User: The target is large ribosomal subunit protein bL25 from Bacteroidales. Its site mixes oily and aromatic side chains with both kinds of charge, so a binder has to cover the greasy parts without stranding polar groups away from water.

Target: MKTFDLSASARQDLGKKASKELRKGDNIPAVIYGANFNQSIVVTDDAVRKLIYSPDIFVVNMSIDGKATTCILKDIQFHPVTDRILHIDFLQIEEAKPIVIDVPVKLTGHAEGVKAGGKLSLEMRKIRVKGLYKNIPEFLSIDVTNLGLGKTLQIGQLSFDNLELMNAKNNVVAAVKLTRAARGAAAKAGK

Starting 63-residue minibinder: GDEELWMERMFRLMMTRALRERGYSEEEIEEILEGKNYPPEVERFFRRQLRRQRRRYRRFRRQ

Structure prediction before any mutation:
């Protein structure tokens, strides 16, 4: 997984009034939690902007008053009118505990269906996986070389070491769709 | 592209929160999100937020 470095400060004042005072200074109240852990923190809007507005999923290398921990972004609360970030939840990653996360898909290979004049279509840009964070790659590489004209590649056909795929087995990840030219050729060959 | 990937990331986060706030269990939430069978009250919330999320992303990219 890609990494993102983030500095945070421990929070002493809790509650709605303290949270509103933090937001006046472009600070965002946040929490980092795990199974037996809950810590209130503060991050700045500037520090988290590239984490929040990125299409990528990051492992966050959090430094809380100089003490390092590893987490992921779990939840964001936006103000319904101003669109300001009100609160952020981080989930602490533990080496022995599986996490559930959406991983981007990258198709590889030159599909047989494309060679036959079809068009390759990526139907799922991300796949939801469960596994230890060390086993989760930046992207899932899926070889479509044997994907034929008019055929689909579904979740149930995929396997990745040390990962459980959480999406329904019949969900389509990729397909080679018929074009108008390919339809004509297929009609001729169908005899 | 980057906008569509970001929108999908934000969509799952926001929908999970909306479903949890409405009393759905984590198991029910996973089933709903995977099957894309959104309850009507959540679907309306989603449609409003989709336009806002796209605007937020585009504003950020212009900076």
């Amino acid at each position: 997984m890609k990494t993102f470095d983030l500095s945070a400060s421990a929070r002493q004042d809790l509650g709605k009034k303290a949270s509103k005072e933090l937001r006046k200074g472009d600070n965002i109240p946040a929490v980092i939690y795990g199974a037996n852990f809950n810590q209130s923190i503060v991050v700045t809007d500037d520090a988290v902007r590239k984490l929040i507005y990125s299409p990528d999923i990051f492992v966050v290398n959090m430094s809380i008053d100089g003490k390092a921990t590893t987490c992921i972004l779990k939840d964001i609360q936006f103000h319904p009118v101003t669109d300001r970030i009100l609160h952020i939840d981080f989930l602490q990653i533990e080496e022995a505990k599986p996490i559930v996360i959406d991983v981007p898909v990258k198709l590889t290979g030159h599909a047989e269906g494309v060679k036959a004049g079809g068009k390759l279509s990526l139907e799922m840009r991300k796949i939801r996986v469960k596994g230890l964070y060390k086993n989760i790659p930046e992207f899932l590489s899926i070889d479509v070389t044997n994907l034929g004209l008019g055929k689909t590649l579904q979740i149930g056909q995929l396997s990745f070491d040390n990962l459980e795929l959480m999406n329904a087995k019949n969900n389509v990840v990729a397909a080679v769709k018929l074009t108008r030219a390919a339809r004509g050729a297929a009609a001729k060959a169908g005899k | 592209g980057d906008e569509e990937l970001w929108m999908e990331r934000m969509f799952r986060l926001m929908m999970t929160r909306a479903l949890r706030e409405r009393g759905y269990s984590e198991e029910e939430i996973e089933e709903i999100l995977e099957g894309k069978n959104y309850p009507p009250e959540v679907e309306r919330f989603f449609r409003r937020q989709l336009r806002r999320q796209r605007r937020r992303y585009r504003r950020f990219r212009r900076q």

Reply: The starting design has no reliably predicted position on the target. All structures and outcomes here come from computation, with no experimental test behind them.

User: Is proline in place of the binder's Glu4 an upgrade?

Reply: No, it's a predicted downgrade. Neither version docks convincingly, so contacts can't explain it. Proline lacks a backbone amide hydrogen and may disturb the start of helix 1.

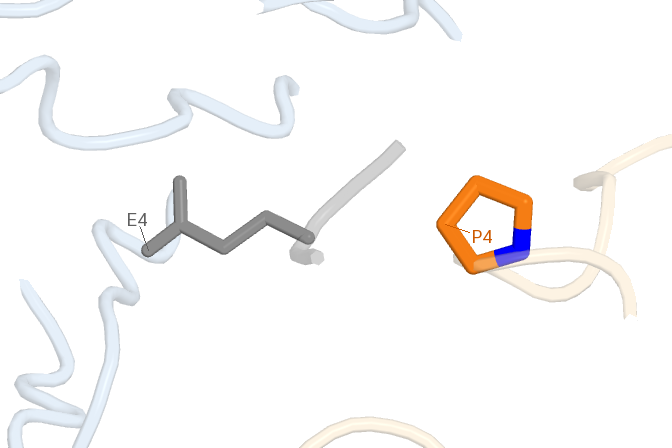
Proline in place of Glu4, with the old binder laid onto the new pose, old side chain gray, new orange, and target residues (blue elsewhere) too distant to draw. Throughout, dashed lines are the polar contacts of just the one model drawn; only those that persist from model to model count as bonds in the text.

User: Does tyrosine in place of Arg12 make a better binder?

Reply: No, the designs are predicted to be on par. Trading a positive charge for an aromatic ring in helix 1 leaves the placement uncertain, and Arg12 stays.

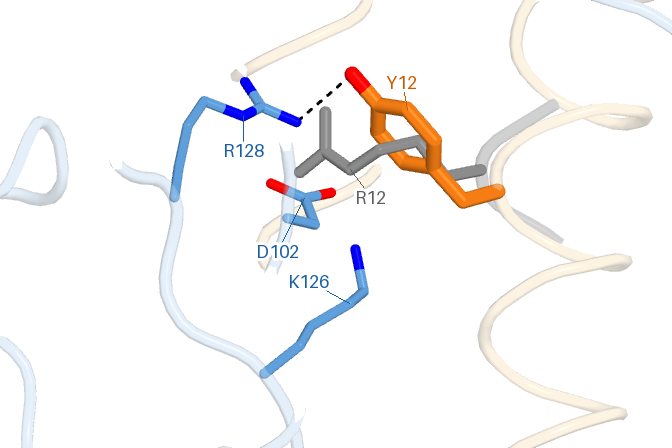
Tyrosine in place of Arg12, with target Asp102, Lys126 and Arg128.

User: Is alanine in place of Glu34 a gain, a loss or neutral?

Reply: Neutral, as modelled. Helix 2 sheds a negative charge, but the binder still finds no definite position, so the swap isn't kept.

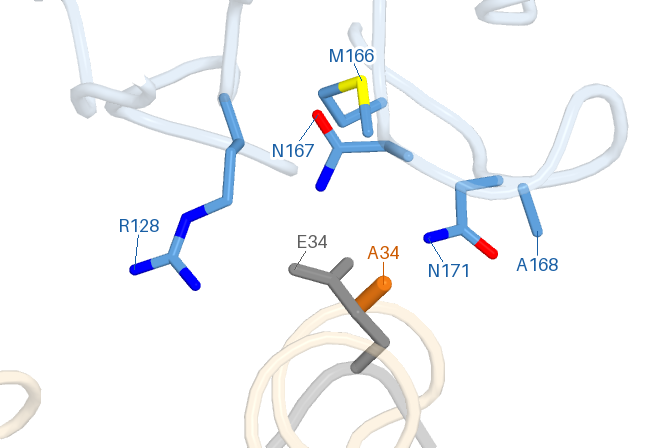
Alanine in place of Glu34, with target Arg128, Met166 and Asn167.

User: What does aspartate in place of Phe60 do to the complex?

Reply: It's predicted to weaken it. There are no dependable contacts to compare, though aspartate is a poor helix former and might fray the end of helix 3.

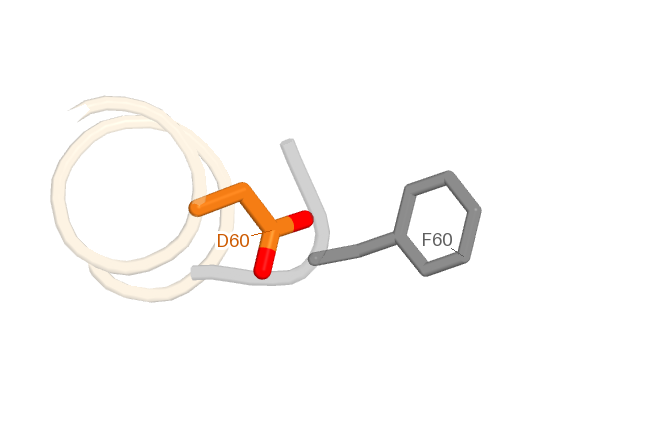
Aspartate in place of Phe60, with the old binder overlaid and no target residue nearby.

User: Should glutamate in place of Arg9 leave binding intact?

Reply: Expect a change for the worse. This reverses a charge on helix 1, but with neither version reliably placed, no particular contact can be blamed.

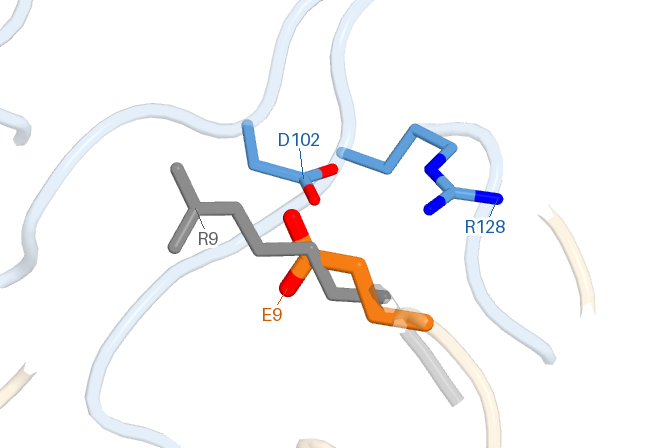
Glutamate in place of Arg9, with the old binder overlaid, beside target Asp102 and Arg128.

User: What is expected from tryptophan in place of Glu8?

Reply: Probably diminished binding, by the prediction. A bulky ring replaces an acid on helix 1, and the docking remains too uncertain to show why that hurts.

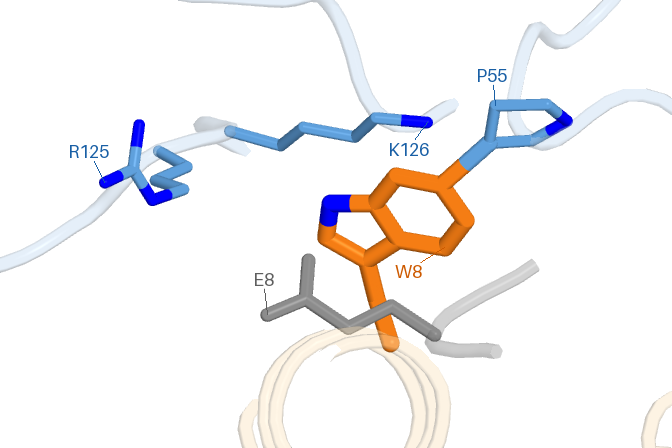
Tryptophan in place of Glu8, with target Pro55, Arg125 and Lys126.

User: Is isoleucine in place of Tyr57 an upgrade?

Reply: No, it's a computed downgrade from the starting design. Helix 3 trades an aromatic ring for a branched side chain less suited to helices, though neither version offers trustworthy contacts.

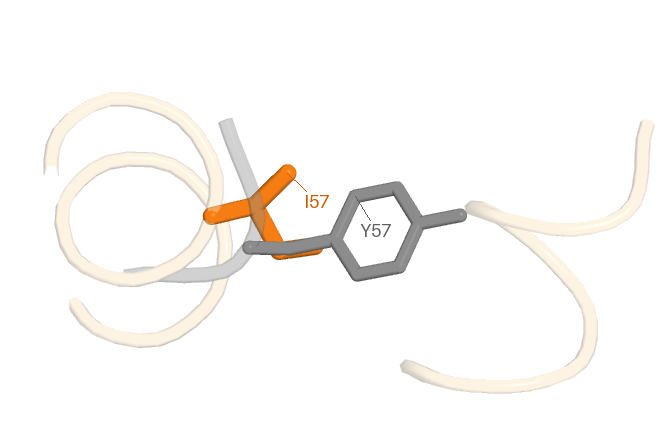
Isoleucine in place of Tyr57, with the old binder overlaid and no target residue in range.

User: Does histidine in place of Arg17 make a better binder?

Reply: Yes, a far better one in the prediction, and it becomes the best design so far. The previously unplaced binder now docks, with His17 of helix 1 lying against target Asp75, Ile76 and Gln77 and hydrogen bonding to Gln77. A compact polar ring seems to fit this strand better than long arginine does.

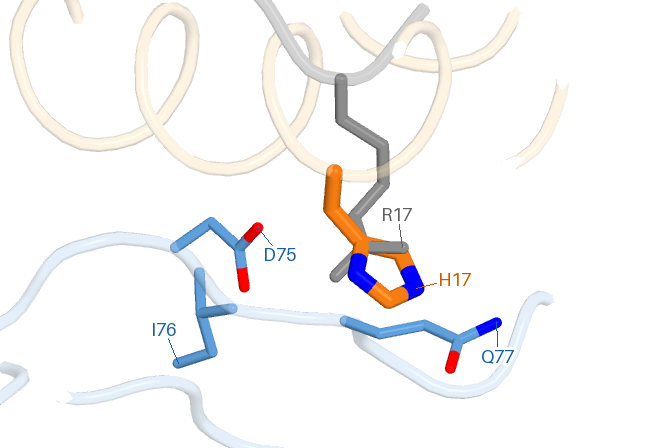
Histidine in place of Arg17, with target Asp75, Ile76 and Gln77.

User: With His17 carried forward, how would you label tryptophan in place of Glu34?

Reply: A large predicted loss. Glu34 forms a salt bridge with target Arg128, while the tryptophan version has no settled position. Lost charge or added bulk could be responsible. Alanine's earlier neutrality can't distinguish them, because that design had no clear interface to lose.

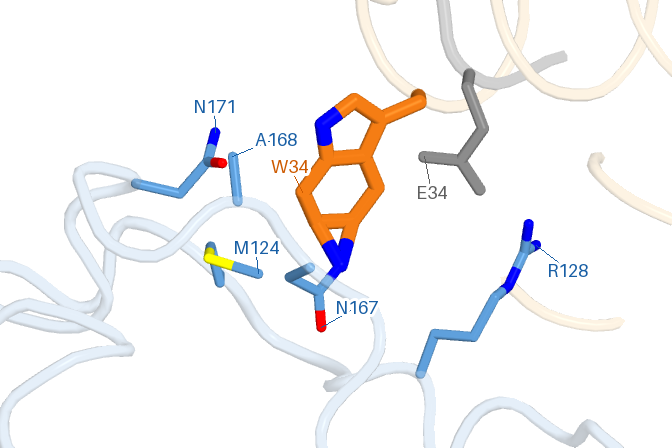
Tryptophan in place of Glu34, with target Met124, Arg128 and Asn167.

User: What does tryptophan in place of Tyr57 do to the complex?

Reply: It weakens the modelled complex greatly. Either ring rests on target Tyr53, Ser54 and Pro55. Elsewhere, binder Arg9 gains hydrogen bonds to the backbone of target Leu51 and Ile52, but binder Glu8 loses its salt bridge to target Arg125, and binder Leu13 and Thr16 leave target Asp75. The larger ring may shift helix 1 off the strand.

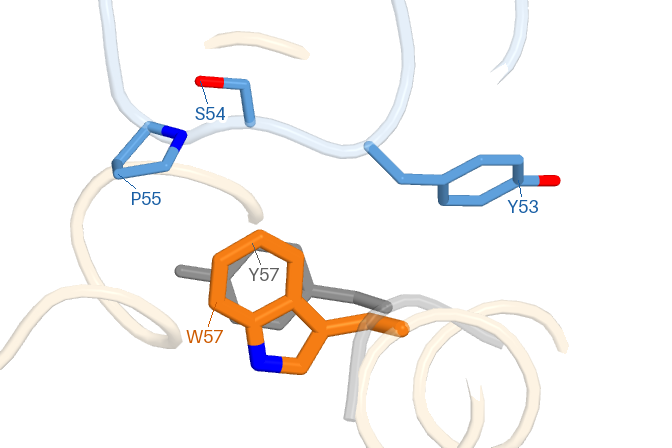
Tryptophan in place of Tyr57, with target Tyr53, Ser54 and Pro55.

User: Should arginine in place of Gln49 leave binding intact?

Reply: Expect it to become far worse. Gln49, on helix 3, touches target Phe78 and hydrogen bonds to target Asp83 and the backbone of Phe78 and His79. With arginine, reliable docking disappears. Glutamine's shorter amide, both donor and acceptor, probably fits a geometry that arginine can't match.

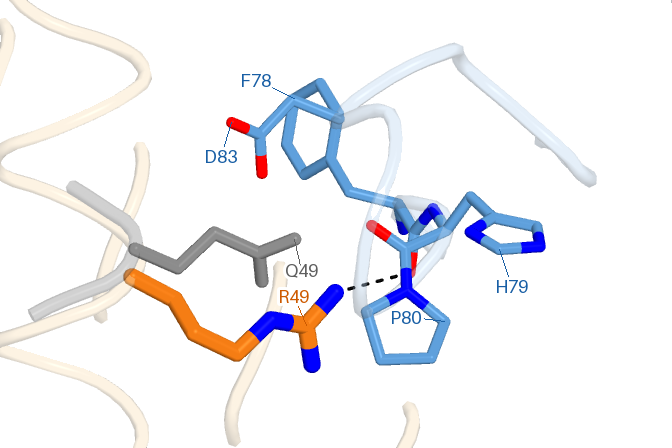
Arginine in place of Gln49, with target Phe78, His79, Pro80 and Asp83.

User: What is expected from alanine in place of Asp2?

Reply: Binding is predicted to stay about the same, so Asp2 remains. Either residue touches target Pro55 from the tip of helix 1, suggesting the acid is dispensable. A new salt bridge between binder Glu26 and target Lys74 brings no clear benefit.

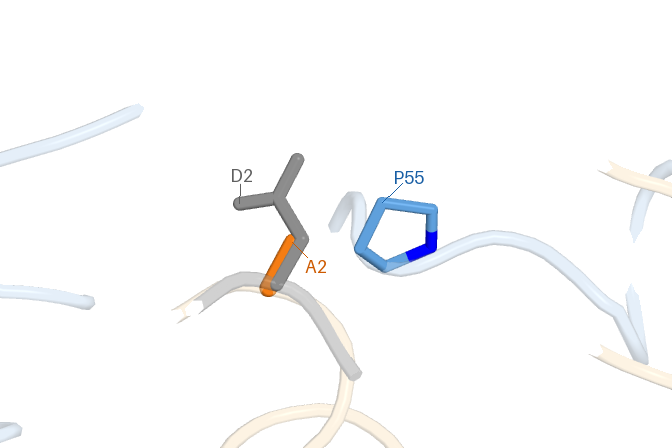
Alanine in place of Asp2, with target Pro55.

User: Is aspartate in place of Glu21 an upgrade?

Reply: No, it's a steep predicted downgrade. Glu21 only grazes target Gln77, yet shortening it leaves the binder without a dependable position. That contact hardly explains the result, although aspartate might destabilize helix 1.

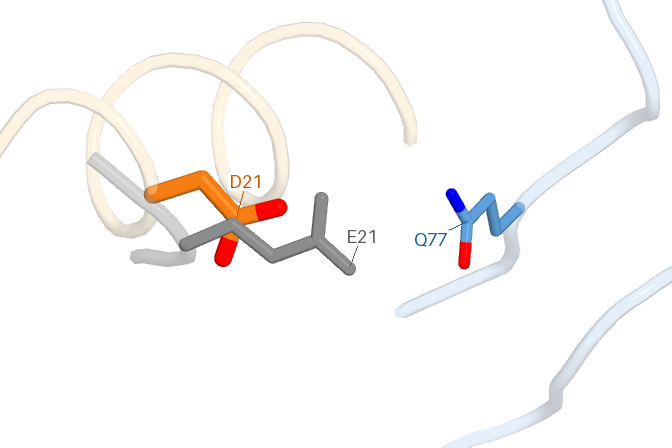
Aspartate in place of Glu21, with target Gln77.

User: Does aspartate in place of His17 make a better binder?

Reply: No, a far poorer one, as modelled. The ring's packing along target Asp75 to Gln77 and its hydrogen bond are gone, and the docking becomes uncertain. Aspartate probably covers too little of the strand and is repelled by Asp75. Since arginine also fares badly here, charge alone seems insufficient.

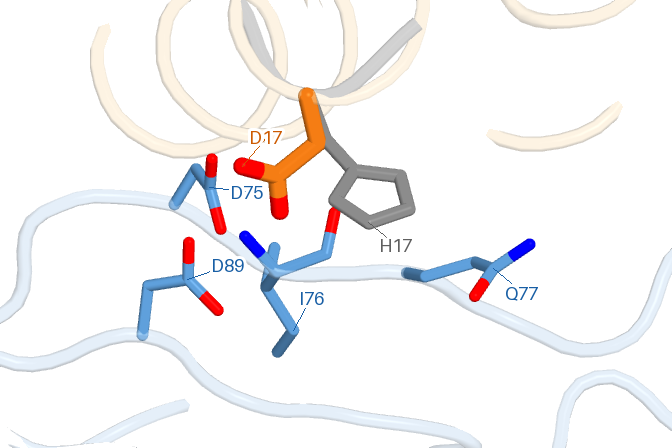
Aspartate in place of His17, laid onto the earlier pose, with target Asp75, Ile76, Gln77 and Asp89.

User: Is leucine in place of Phe60 a gain, a loss or neutral?

Reply: A predicted gain, giving the new best design so far. Both side chains lie against target Arg49 and Tyr53. Leucine may fit more comfortably while keeping the oily character that aspartate lacks.

Elsewhere, binder Glu26 gains a salt bridge to target Lys74, and binder Glu34 and Gln53 settle against target Arg128 and Tyr53, respectively. Binder Arg12 loses its bridge to target Asp102, and binder Arg52 its packing against target Asp83, so the benefit may not be purely local.

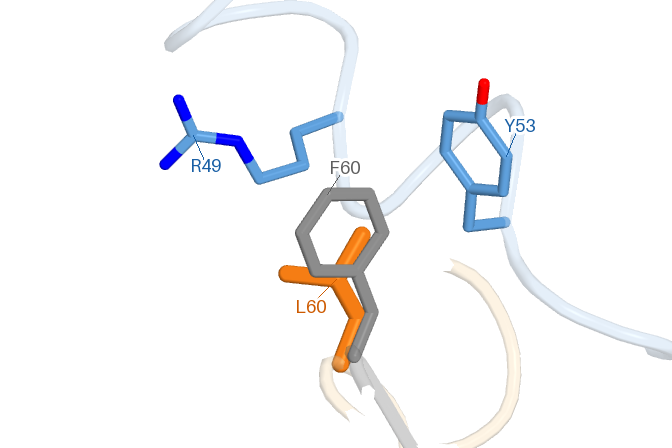
Leucine in place of Phe60, with target Arg49 and Tyr53.

User: Keeping His17 and Leu60, what does glutamine in place of Arg12 do to the complex?

Reply: Nothing notable is predicted, so Arg12 stays. Arginine sits near the like charge of target Arg128, whereas glutamine just brushes target Asp102 and Lys126. Any relief may be offset as Arg128 loses its salt bridge with binder Glu30 and its packing with binder Glu34.

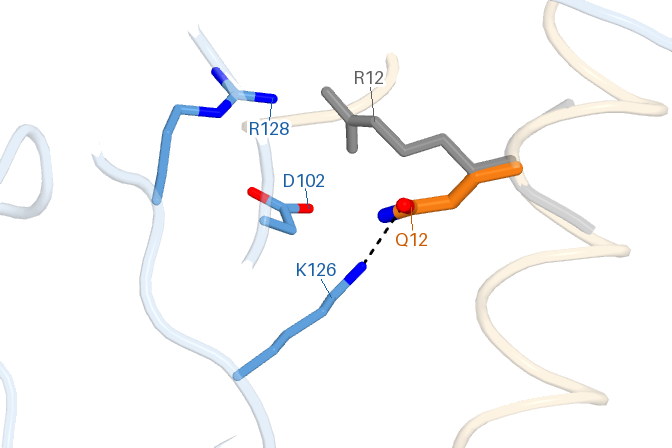
Glutamine in place of Arg12, with target Asp102, Lys126 and Arg128.

User: Should alanine in place of Gly35 leave binding intact?

Reply: Expect a change for the better, and this swap is kept. Neither residue makes lasting contact with the target, so alanine plausibly helps by steadying helix 2. Binder Met10 now meets target Ile52, and binder Arg12 regains its bridge to target Asp102. Binder Gln53 packs against target Asp83, giving up a hydrogen bond to that residue's backbone and its packing with target Tyr53.

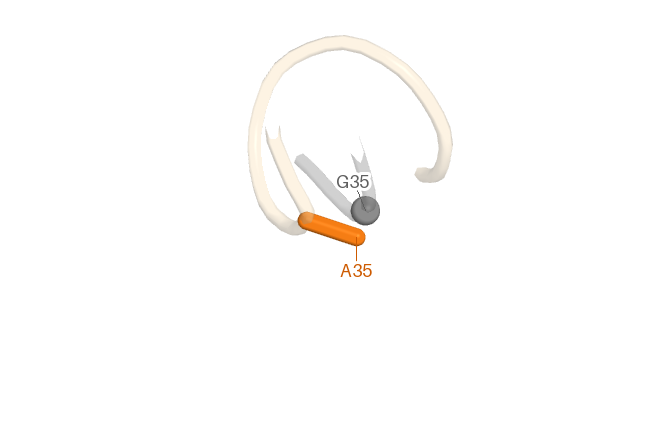
Alanine in place of Gly35, with no target residue close enough to draw.

User: Which design is best overall?

Reply: The one combining His17, Ala35 and Leu60. It has a confidently modelled interface and is predicted to bind far better than the start.

Final sequence: GDEELWMERMFRLMMTHALRERGYSEEEIEEILEAKNYPPEVERFFRRQLRRQRRRYRRLRRQ

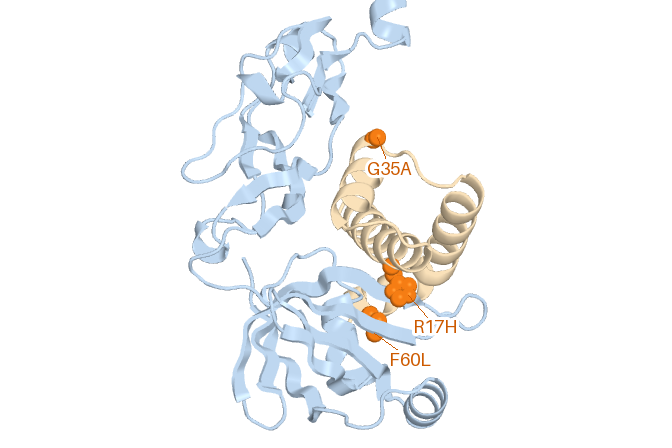
The final complex, with the target pale blue, the binder pale orange and the changed side chains as orange spheres.

User: What does this target want from a binder?

Reply: On helix 1, the predictions favor a compact, hydrogen-bonding ring, His17, against the target strand from Asp75 to Gln77. Oily binder residues Met10, Leu13 and Met14 cover target Ile52, Leu73, Ile76 and Phe78, though no swap probes them. Binder Arg9 donates hydrogen bonds to the target backbone, and binder Arg20 pairs with target Asp75 and Asp89.

On helix 2, they favor acids at 30 and 34 facing target Arg128, and helix-friendly alanine at 35. On helix 3, they favor glutamine's amide at 49 for target His79 and Asp83, tyrosine at 57 on the target's Tyr53 to Pro55 loop, and leucine at 60 against target Arg49 and Tyr53.

Binder positions 2 and 12 appear tolerant. The predictions disfavor tryptophan at 8, 34 or 57, aspartate at 17, 21 or 60, arginine at 17 or 49, proline at 4, glutamate at 9 and isoleucine at 57.